The starting design is a 65-residue minibinder of three helices, modelled against the delta subunit of bacterial ATP synthase.

Target: MKHKLRPKELTMALFSVSEKNQVLEEVRNALLSLSGLASTNSYFRLFFQSKKIAVDQKVDILNKLLGDQGHPLVNELVSYLNTSTALSDLKIISKLFDTMFKDNKNILSVHGTVAQNMTESEIESLRSSLGQLLGREMDITIDIDPSLIGGIKLRIDNTFLDASIQNQLQSLHSKLLQT

Starting design: MDEDEENFREIKRSLKEGGASPEAIKELEELLEETLEQLENDPDDDEEARDLKEFFRLLLKVLRE

Co-folded model of the target and the binder:
Amino acid sequence: MKHKLRPKELTMALFSVSEKNQVLEEVRNALLSLSGLASTNSYFRLFFQSKKIAVDQKVDILNKLLGDQGHPLVNELVSYLNTSTALSDLKIISKLFDTMFKDNKNILSVHGTVAQNMTESEIESLRSSLGQLLGREMDITIDIDPSLIGGIKLRIDNTFLDASIQNQLQSLHSKLLQT
Amino acid sequence: MDEDEENFREIKRSLKEGGASPEAIKELEELLEETLEQLENDPDDDEEARDLKEFFRLLLKVLRE
Repeated sequence: MKHKLRPKELTMALFSVSEKNQVLEEVRNALLSLSGLASTNSYFRLFFQSKKIAVDQKVDILNKLLGDQGHPLVNELVSYLNTSTALSDLKIISKLFDTMFKDNKNILSVHGTVAQNMTESEIESLRSSLGQLLGREMDITIDIDPSLIGGIKLRIDNTFLDASIQNQLQSLHSKLLQT
Repeated sequence: MDEDEENFREIKRSLKEGGASPEAIKELEELLEETLEQLENDPDDDEEARDLKEFFRLLLKVLRE
């Protein structure tokens, strides 16, 4: 085992190196791909956690297997993880990196809750309208809660919002509830 | 596991769309075969070892289709 770094420390180091090398987006996408594969593929989870395969072989396999969907910095991450917690650590790293990326790129994360399912066209319309109103790029996630009487409940998850953005969201929210 | 196999087919499609040469895919196959052989020669054939061998066999099957 190389250094015993915690997931947060690993993420901060990975982010710093990625920013210096101007590969933030590539590394973010690679983390999402790797975390996604680990979430959906039971054989891959076994491979990722196994002590029966040498770490250098795992890194080699990942580099060749993932190609452009991976990144060497992310694949090297395997050499810094504790085998027993590797999957949970990967989830933490991927989520924290995504948050740091969105903060770095000034992307608003919006969670919407609706009573009935929205079409993709309706979601894109909402994203476009909010983006124009707030002057910022939006990442919107919609959940369904049938117990809502109607309308849309919106929540912003970013670390910082200035008062004018908060006021604009409150005004928009009030208008949506009236309709 | 049909979802696992479909994920591997998606990976193969991604490699081809990303321009992986037949030589690059062959190098991957050779690495997977080498790793599978190491597992097959290991006398510790517990459940994890058997499942890992299945992983490499399935991935090789998909790559060779």

Binder Ile11, Leu15, Leu28, Leu31, Leu32, Phe56 and Leu59 cover a largely hydrophobic patch around target Phe47, Ile61 and Leu65. At the edges, binder Asp4 hydrogen-bonds to target Asn41 and Ser42, and binder Asp46 pairs with target Lys52. Every structure and outcome here is computed, and none is measured in an assay.

## Glu27Asp and Phe55Trp

Do these mutations make a better binder? No, a far worse one is predicted. Asp27 leans on target Lys64 and Trp55 keeps the contacts with target Tyr43 and Phe47, but binder Asp4 loses backbone hydrogen bonds. The larger ring may displace the first helix.

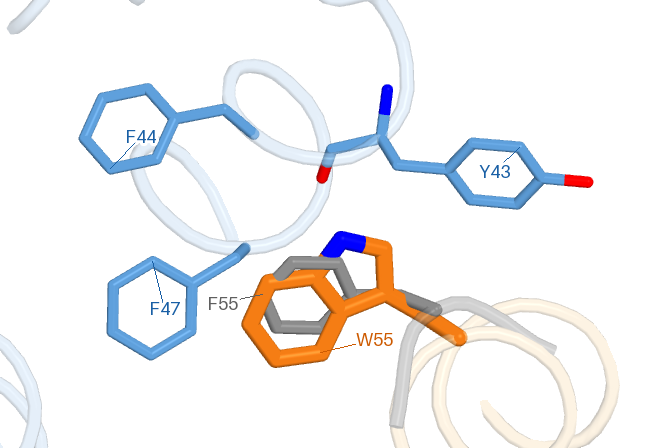
Phe55Trp, with the old side chain gray, the new one orange, and target Tyr43, Phe44 and Phe47 blue. In every panel, a dashed line is a polar contact in that particular model; the text goes by what most predictions agree on, which may be fewer bonds.

## Phe8Gln and Leu15Tyr

Is this pair deleterious to binding? Yes, severely so in the prediction. Tyr15 still meets target Leu65, but Gln8 only grazes target Asn41, where phenylalanine packed, and binder Asp4 loses backbone bonds. Added polarity may suit this surface poorly.

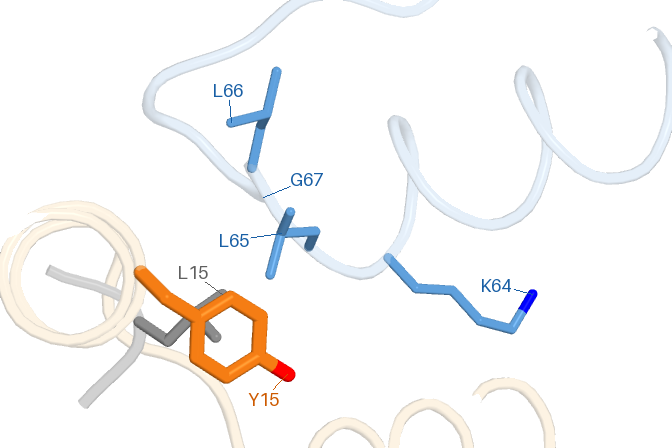
Leu15Tyr near target Lys64, Leu65 and Leu66.

## Asp4Leu and Glu27Tyr

With these mutations, would the complex be more or less stable? Much less stable, as modelled. Tyr27 packs against target Lys64, but Leu4 loses every hydrogen bond to target Asn41 and Ser42, the likelier cause.

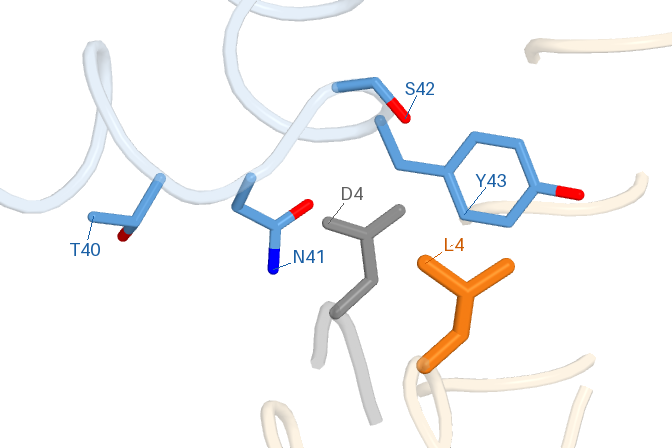
Asp4Leu near target Asn41, Ser42 and Tyr43.

## Glu54Asp and Phe55Met

Does this variant enhance binding? Yes, it is predicted to, and it becomes the working design. Both positions still touch target Tyr43, and Met55 retains target Phe47. Flexible methionine may fit between these rings better than a bulky aromatic, though neither mutation is tried alone.

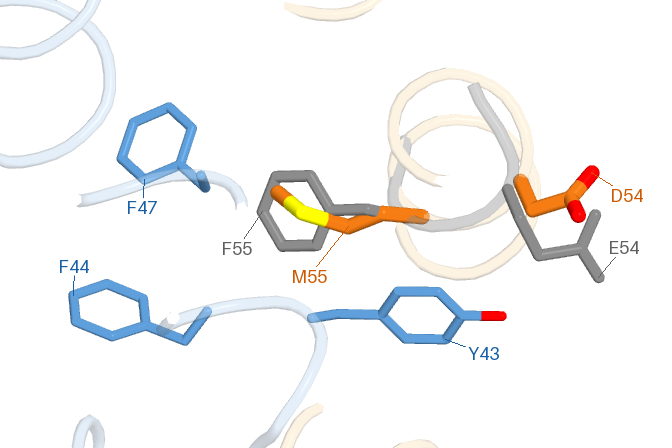
Phe55Met and Glu54Asp near target Tyr43, Phe44 and Phe47.

## Asn7Thr and Asp51Gly

Could these mutations give a tighter hold? Yes, a tighter hold is predicted, and both join the working design. Thr7 gives up a hydrogen bond to target Thr40, and position 51 remains marginal. Binder Phe8 and Ile11 now reach target Phe44, so better hydrophobic packing may explain the gain.

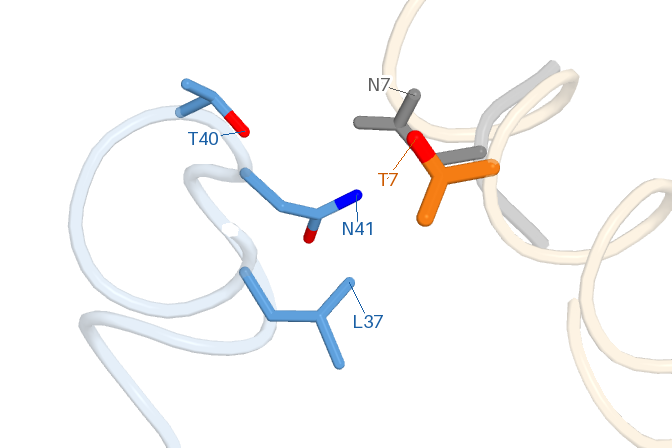
Asn7Thr near target Leu37, Thr40 and Asn41.

## Leu39Ile and Phe56Trp

Should I prioritize this variant? No, predicted binding falls. Ile39 makes no lasting contact, and Trp56 keeps target Phe47, Ile53 and Ile61. However, binder Thr35 loses target Ile53, Gln57 and Ile61, perhaps crowded out by the larger ring.

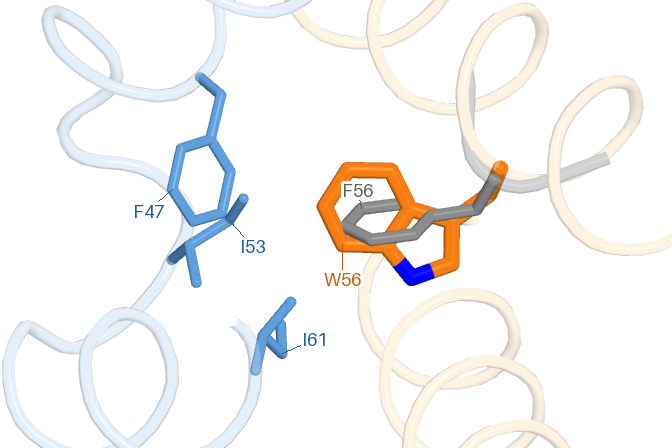
Phe56Trp near target Phe47, Ile53 and Ile61.

## Leu58Phe and Leu59Tyr

Do these mutations improve the binder? No, the modelled binder is far worse. Phe58 finds no steady partner, Tyr59 leaves target Leu65, and binder Phe8 and Ile11 lose target Phe44. The rings may disrupt a closely fitted core.

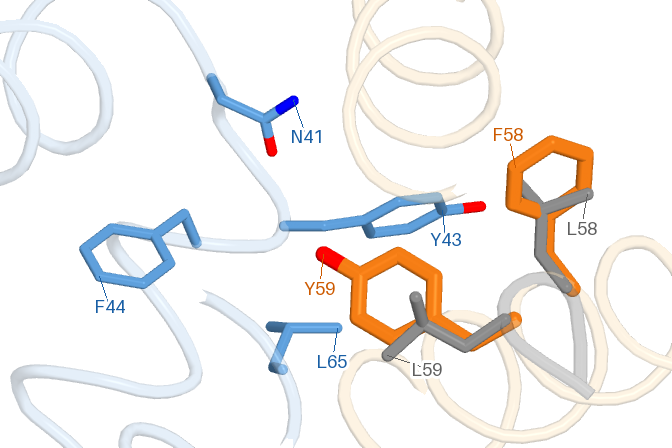
Leu59Tyr and Leu58Phe near target Tyr43, Phe44 and Leu65.

## Glu3Ala and Asp4Asn

Is this pair deleterious? No, it is predicted to be neutral, so the working design stands. Ala3 merely brushes target Asn41, while Asn4 keeps hydrogen bonds to target Asn41 and Ser42. The negative charge appears dispensable.

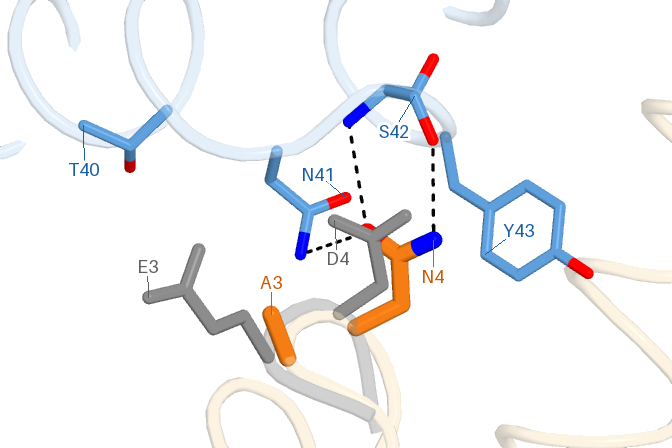
Asp4Asn and Glu3Ala near target Asn41, Ser42 and Tyr43.

## Asp4Asn and Glu34Arg

Would these mutations leave the complex more or less stable? About equally stable, by prediction. Asn4 loses the bond to the backbone of target Ser42 but still hydrogen-bonds to target Asn41 and Ser42. Position 34 has no steady target contact with either charge.

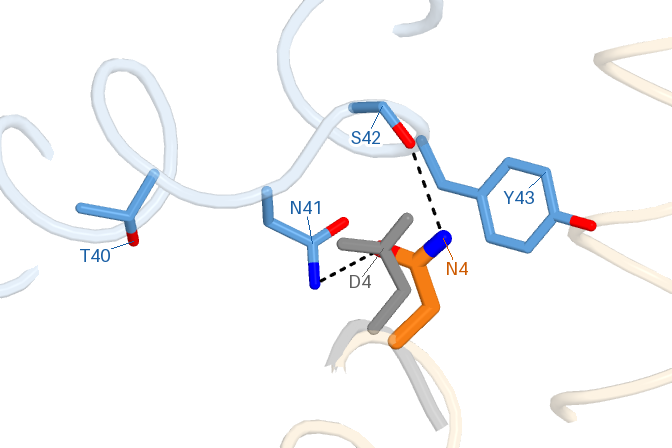
Asp4Asn near target Thr40, Asn41, Ser42 and Tyr43.

## Asp4Asn and Asn41Ala

Does this variant enhance binding? No, computed binding is essentially unaltered. The binder's own position 41 has no lasting contact before or after, and Asn4 again bonds to target Asn41 and Ser42.

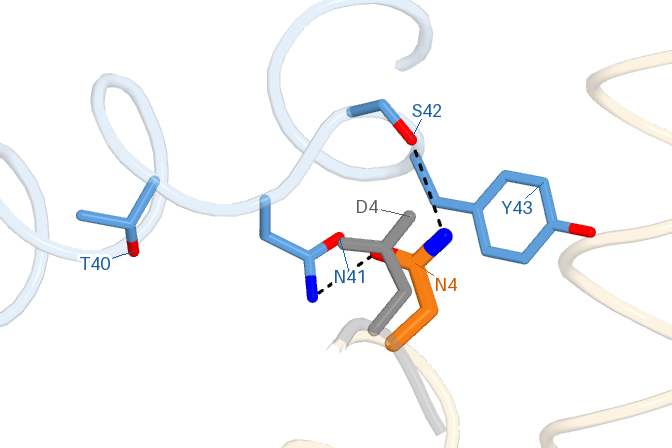
Asp4Asn beside target Asn41, Ser42 and Tyr43.

## Leu28Asp and Leu32Trp

Could this pair tighten the hold? No, the predicted hold is looser. Asp28 keeps target Lys64 but loses Leu65, and Trp32 shifts from target Ile61 to Leu65. A new salt bridge from binder Glu27 to target Lys64 apparently cannot make up for the disturbed packing.

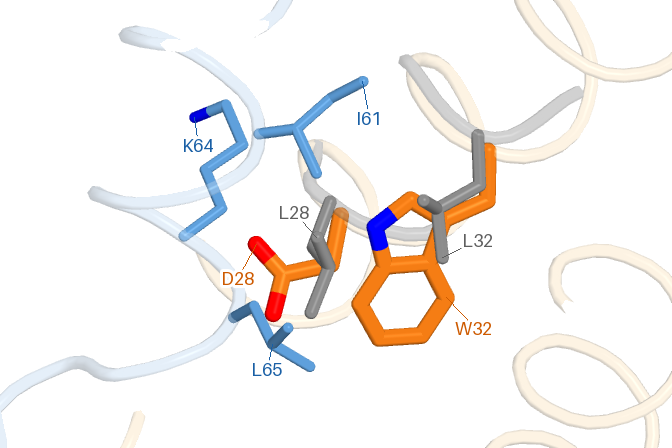
Leu28Asp and Leu32Trp near target Ile61, Lys64 and Leu65.

## Glu48Lys and Leu59Trp

Should I put this variant first? No, binding is expected to fall. Lys48 loses the hydrogen bond to target Ser50 and the contact with target Lys52, which it may repel. Trp59 keeps target Leu65 and reaches Phe44, but binder Phe8 loses target Tyr43 and Phe44. Either mutation could be responsible.

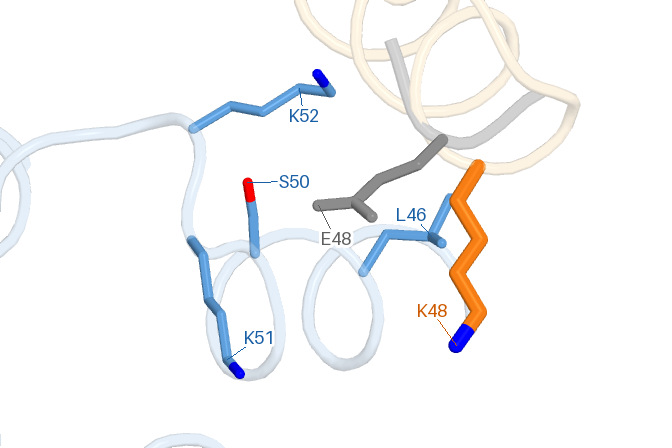
Glu48Lys near target Leu46, Ser50 and Lys52.

## Asp46Arg and Ala49Leu

Do these mutations make a better binder? No, it is predicted to be much the same. Arg46 loses the salt bridge to target Lys52, and Leu49 only skims that lysine. Binder Asp42 forms a replacement bridge, which may compensate.

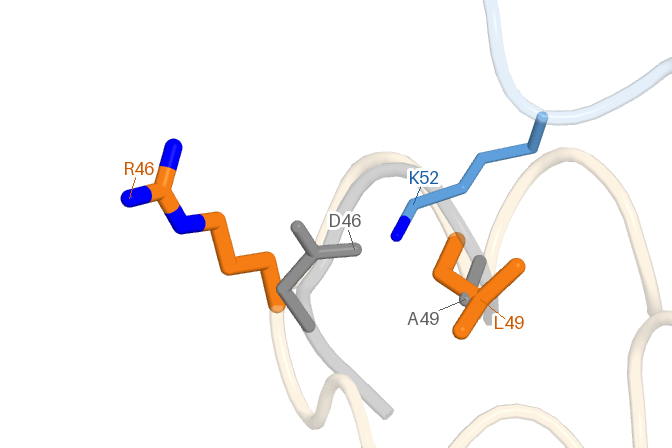
Asp46Arg and Ala49Leu near target Lys52.

## Phe56Ile and Leu59Glu

Is this pair deleterious to binding? Yes, strongly so, as computed. Ile56 loses the ring's contacts with target Phe47, Ile53 and Ile61, while Glu59 sets a charge against hydrophobic target Leu65. Both plausibly weaken the core.

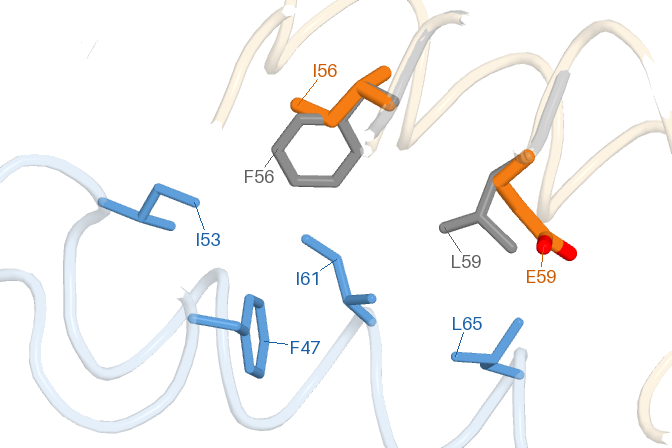
Phe56Ile and Leu59Glu near target Phe47, Ile53, Ile61 and Leu65.

## Glu27Asp and Glu48Tyr

Would this variant form a more or less stable complex? Predicted stability is about equal. Position 27 still just grazes target Lys64. Tyr48 keeps target Leu46 but loses Ser50 and Lys52, and binder Asp42 takes over the salt bridge from Asp46. This tolerance points to Phe55Trp as the likelier problem in the first variant.

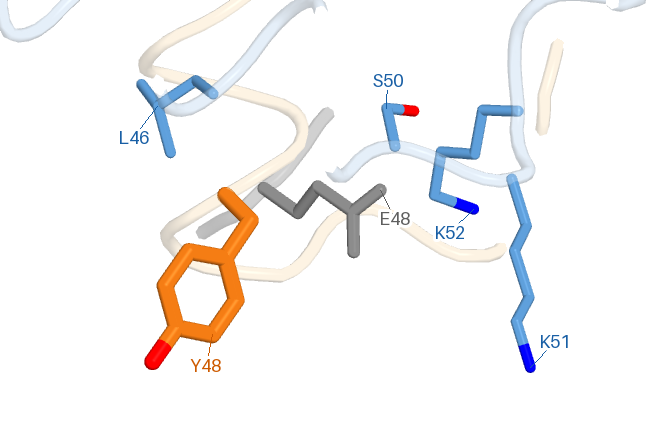
Glu48Tyr near target Leu46, Ser50 and Lys52.

## Asp4Tyr and Leu52Val

Does this variant enhance binding? No, it sharply reduces predicted binding. Tyr4 still hydrogen-bonds to target Ser42, but no longer to its backbone or to target Asn41. The shorter Val52 keeps target Leu46 while losing Ser50, Lys52 and Ile53, so both ends of the interface may suffer.

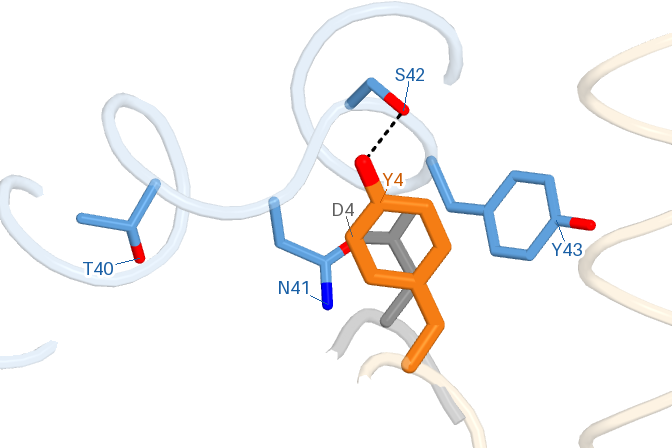
Asp4Tyr near target Asn41, Ser42 and Tyr43.

## Thr7Glu and Phe8Tyr

Could these mutations give a tighter hold? No, the modelled hold is far looser. Glu7 hydrogen-bonds to target Thr40 and Asn41, and Tyr8 also bonds to Asn41. But position 8 leaves target Tyr43 and Phe44, and binder Ile11 loses Phe44 too. The new bonds seem a poor exchange for that packing.

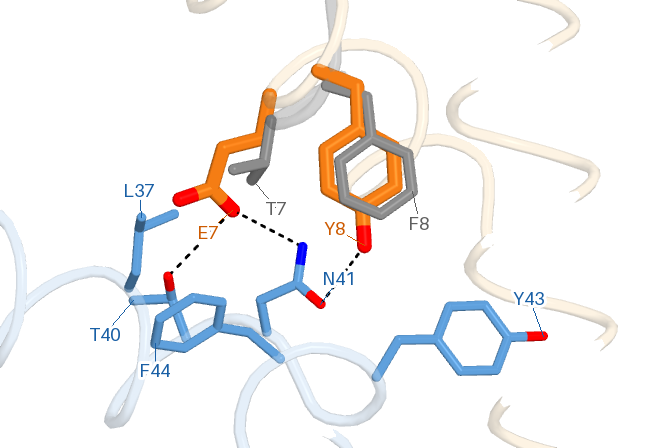
Phe8Tyr and Thr7Glu near target Thr40, Asn41, Tyr43 and Phe44.

## Leu28Tyr and Asp54Trp

Should I prioritize making this variant? No, predicted binding drops. Trp54 adds a hydrogen bond to target Tyr43, but Tyr28 loses target Leu65, as Asp28 does. That shared loss suggests leucine fits better here, though neither replacement is tried alone.

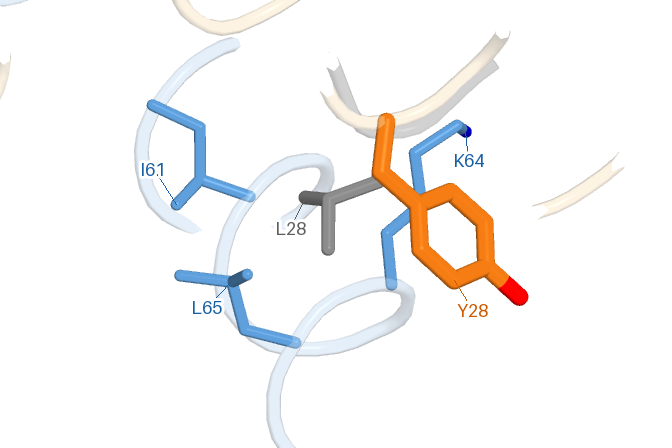
Leu28Tyr near target Ile61, Lys64 and Leu65.

## What the target wants

The best design carries Asn7Thr, Asp51Gly, Glu54Asp and Phe55Met. It is predicted to bind better than the start, with a confidently modelled interface.

Final design: MDEDEETFREIKRSLKEGGASPEAIKELEELLEETLEQLENDPDDDEEARGLKDMFRLLLKVLRE

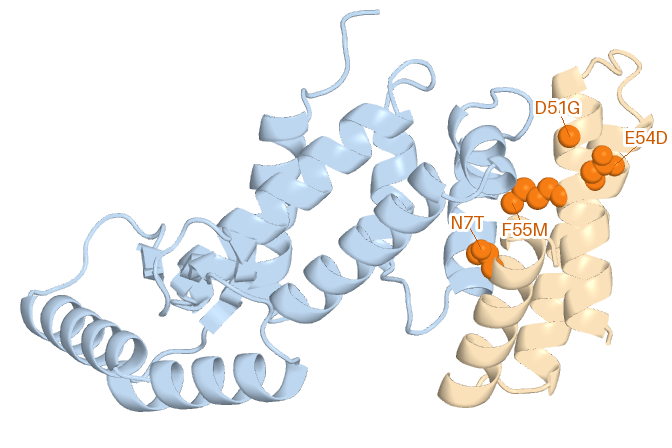
The final complex, with the target pale blue, the binder pale orange and the mutated side chains as orange spheres.

The predictions favor a closely fitted hydrophobic core, although paired mutations leave most single preferences inferred. Binder Phe8, Ile11 and Met55 cover target Phe44, and Phe56 spans target Phe47, Ile53 and Ile61. Leucines at binder positions 15, 28 and 59 meet target Leu65, those at 31 and 32 meet Ile61, and the one at 52 reaches Leu46 and Ile53.

At the edges, the predictions favor a small hydrogen-bonding residue, aspartate or asparagine, at binder position 4, and an acidic loop residue near target Lys52. Binder positions 3, 34 and 41 appear tolerant. They disfavor larger aromatics at 32, 55, 56 and 59, shorter side chains at 52 and 56, charges against target Leu65, and hydrogen bonds gained at the expense of core packing.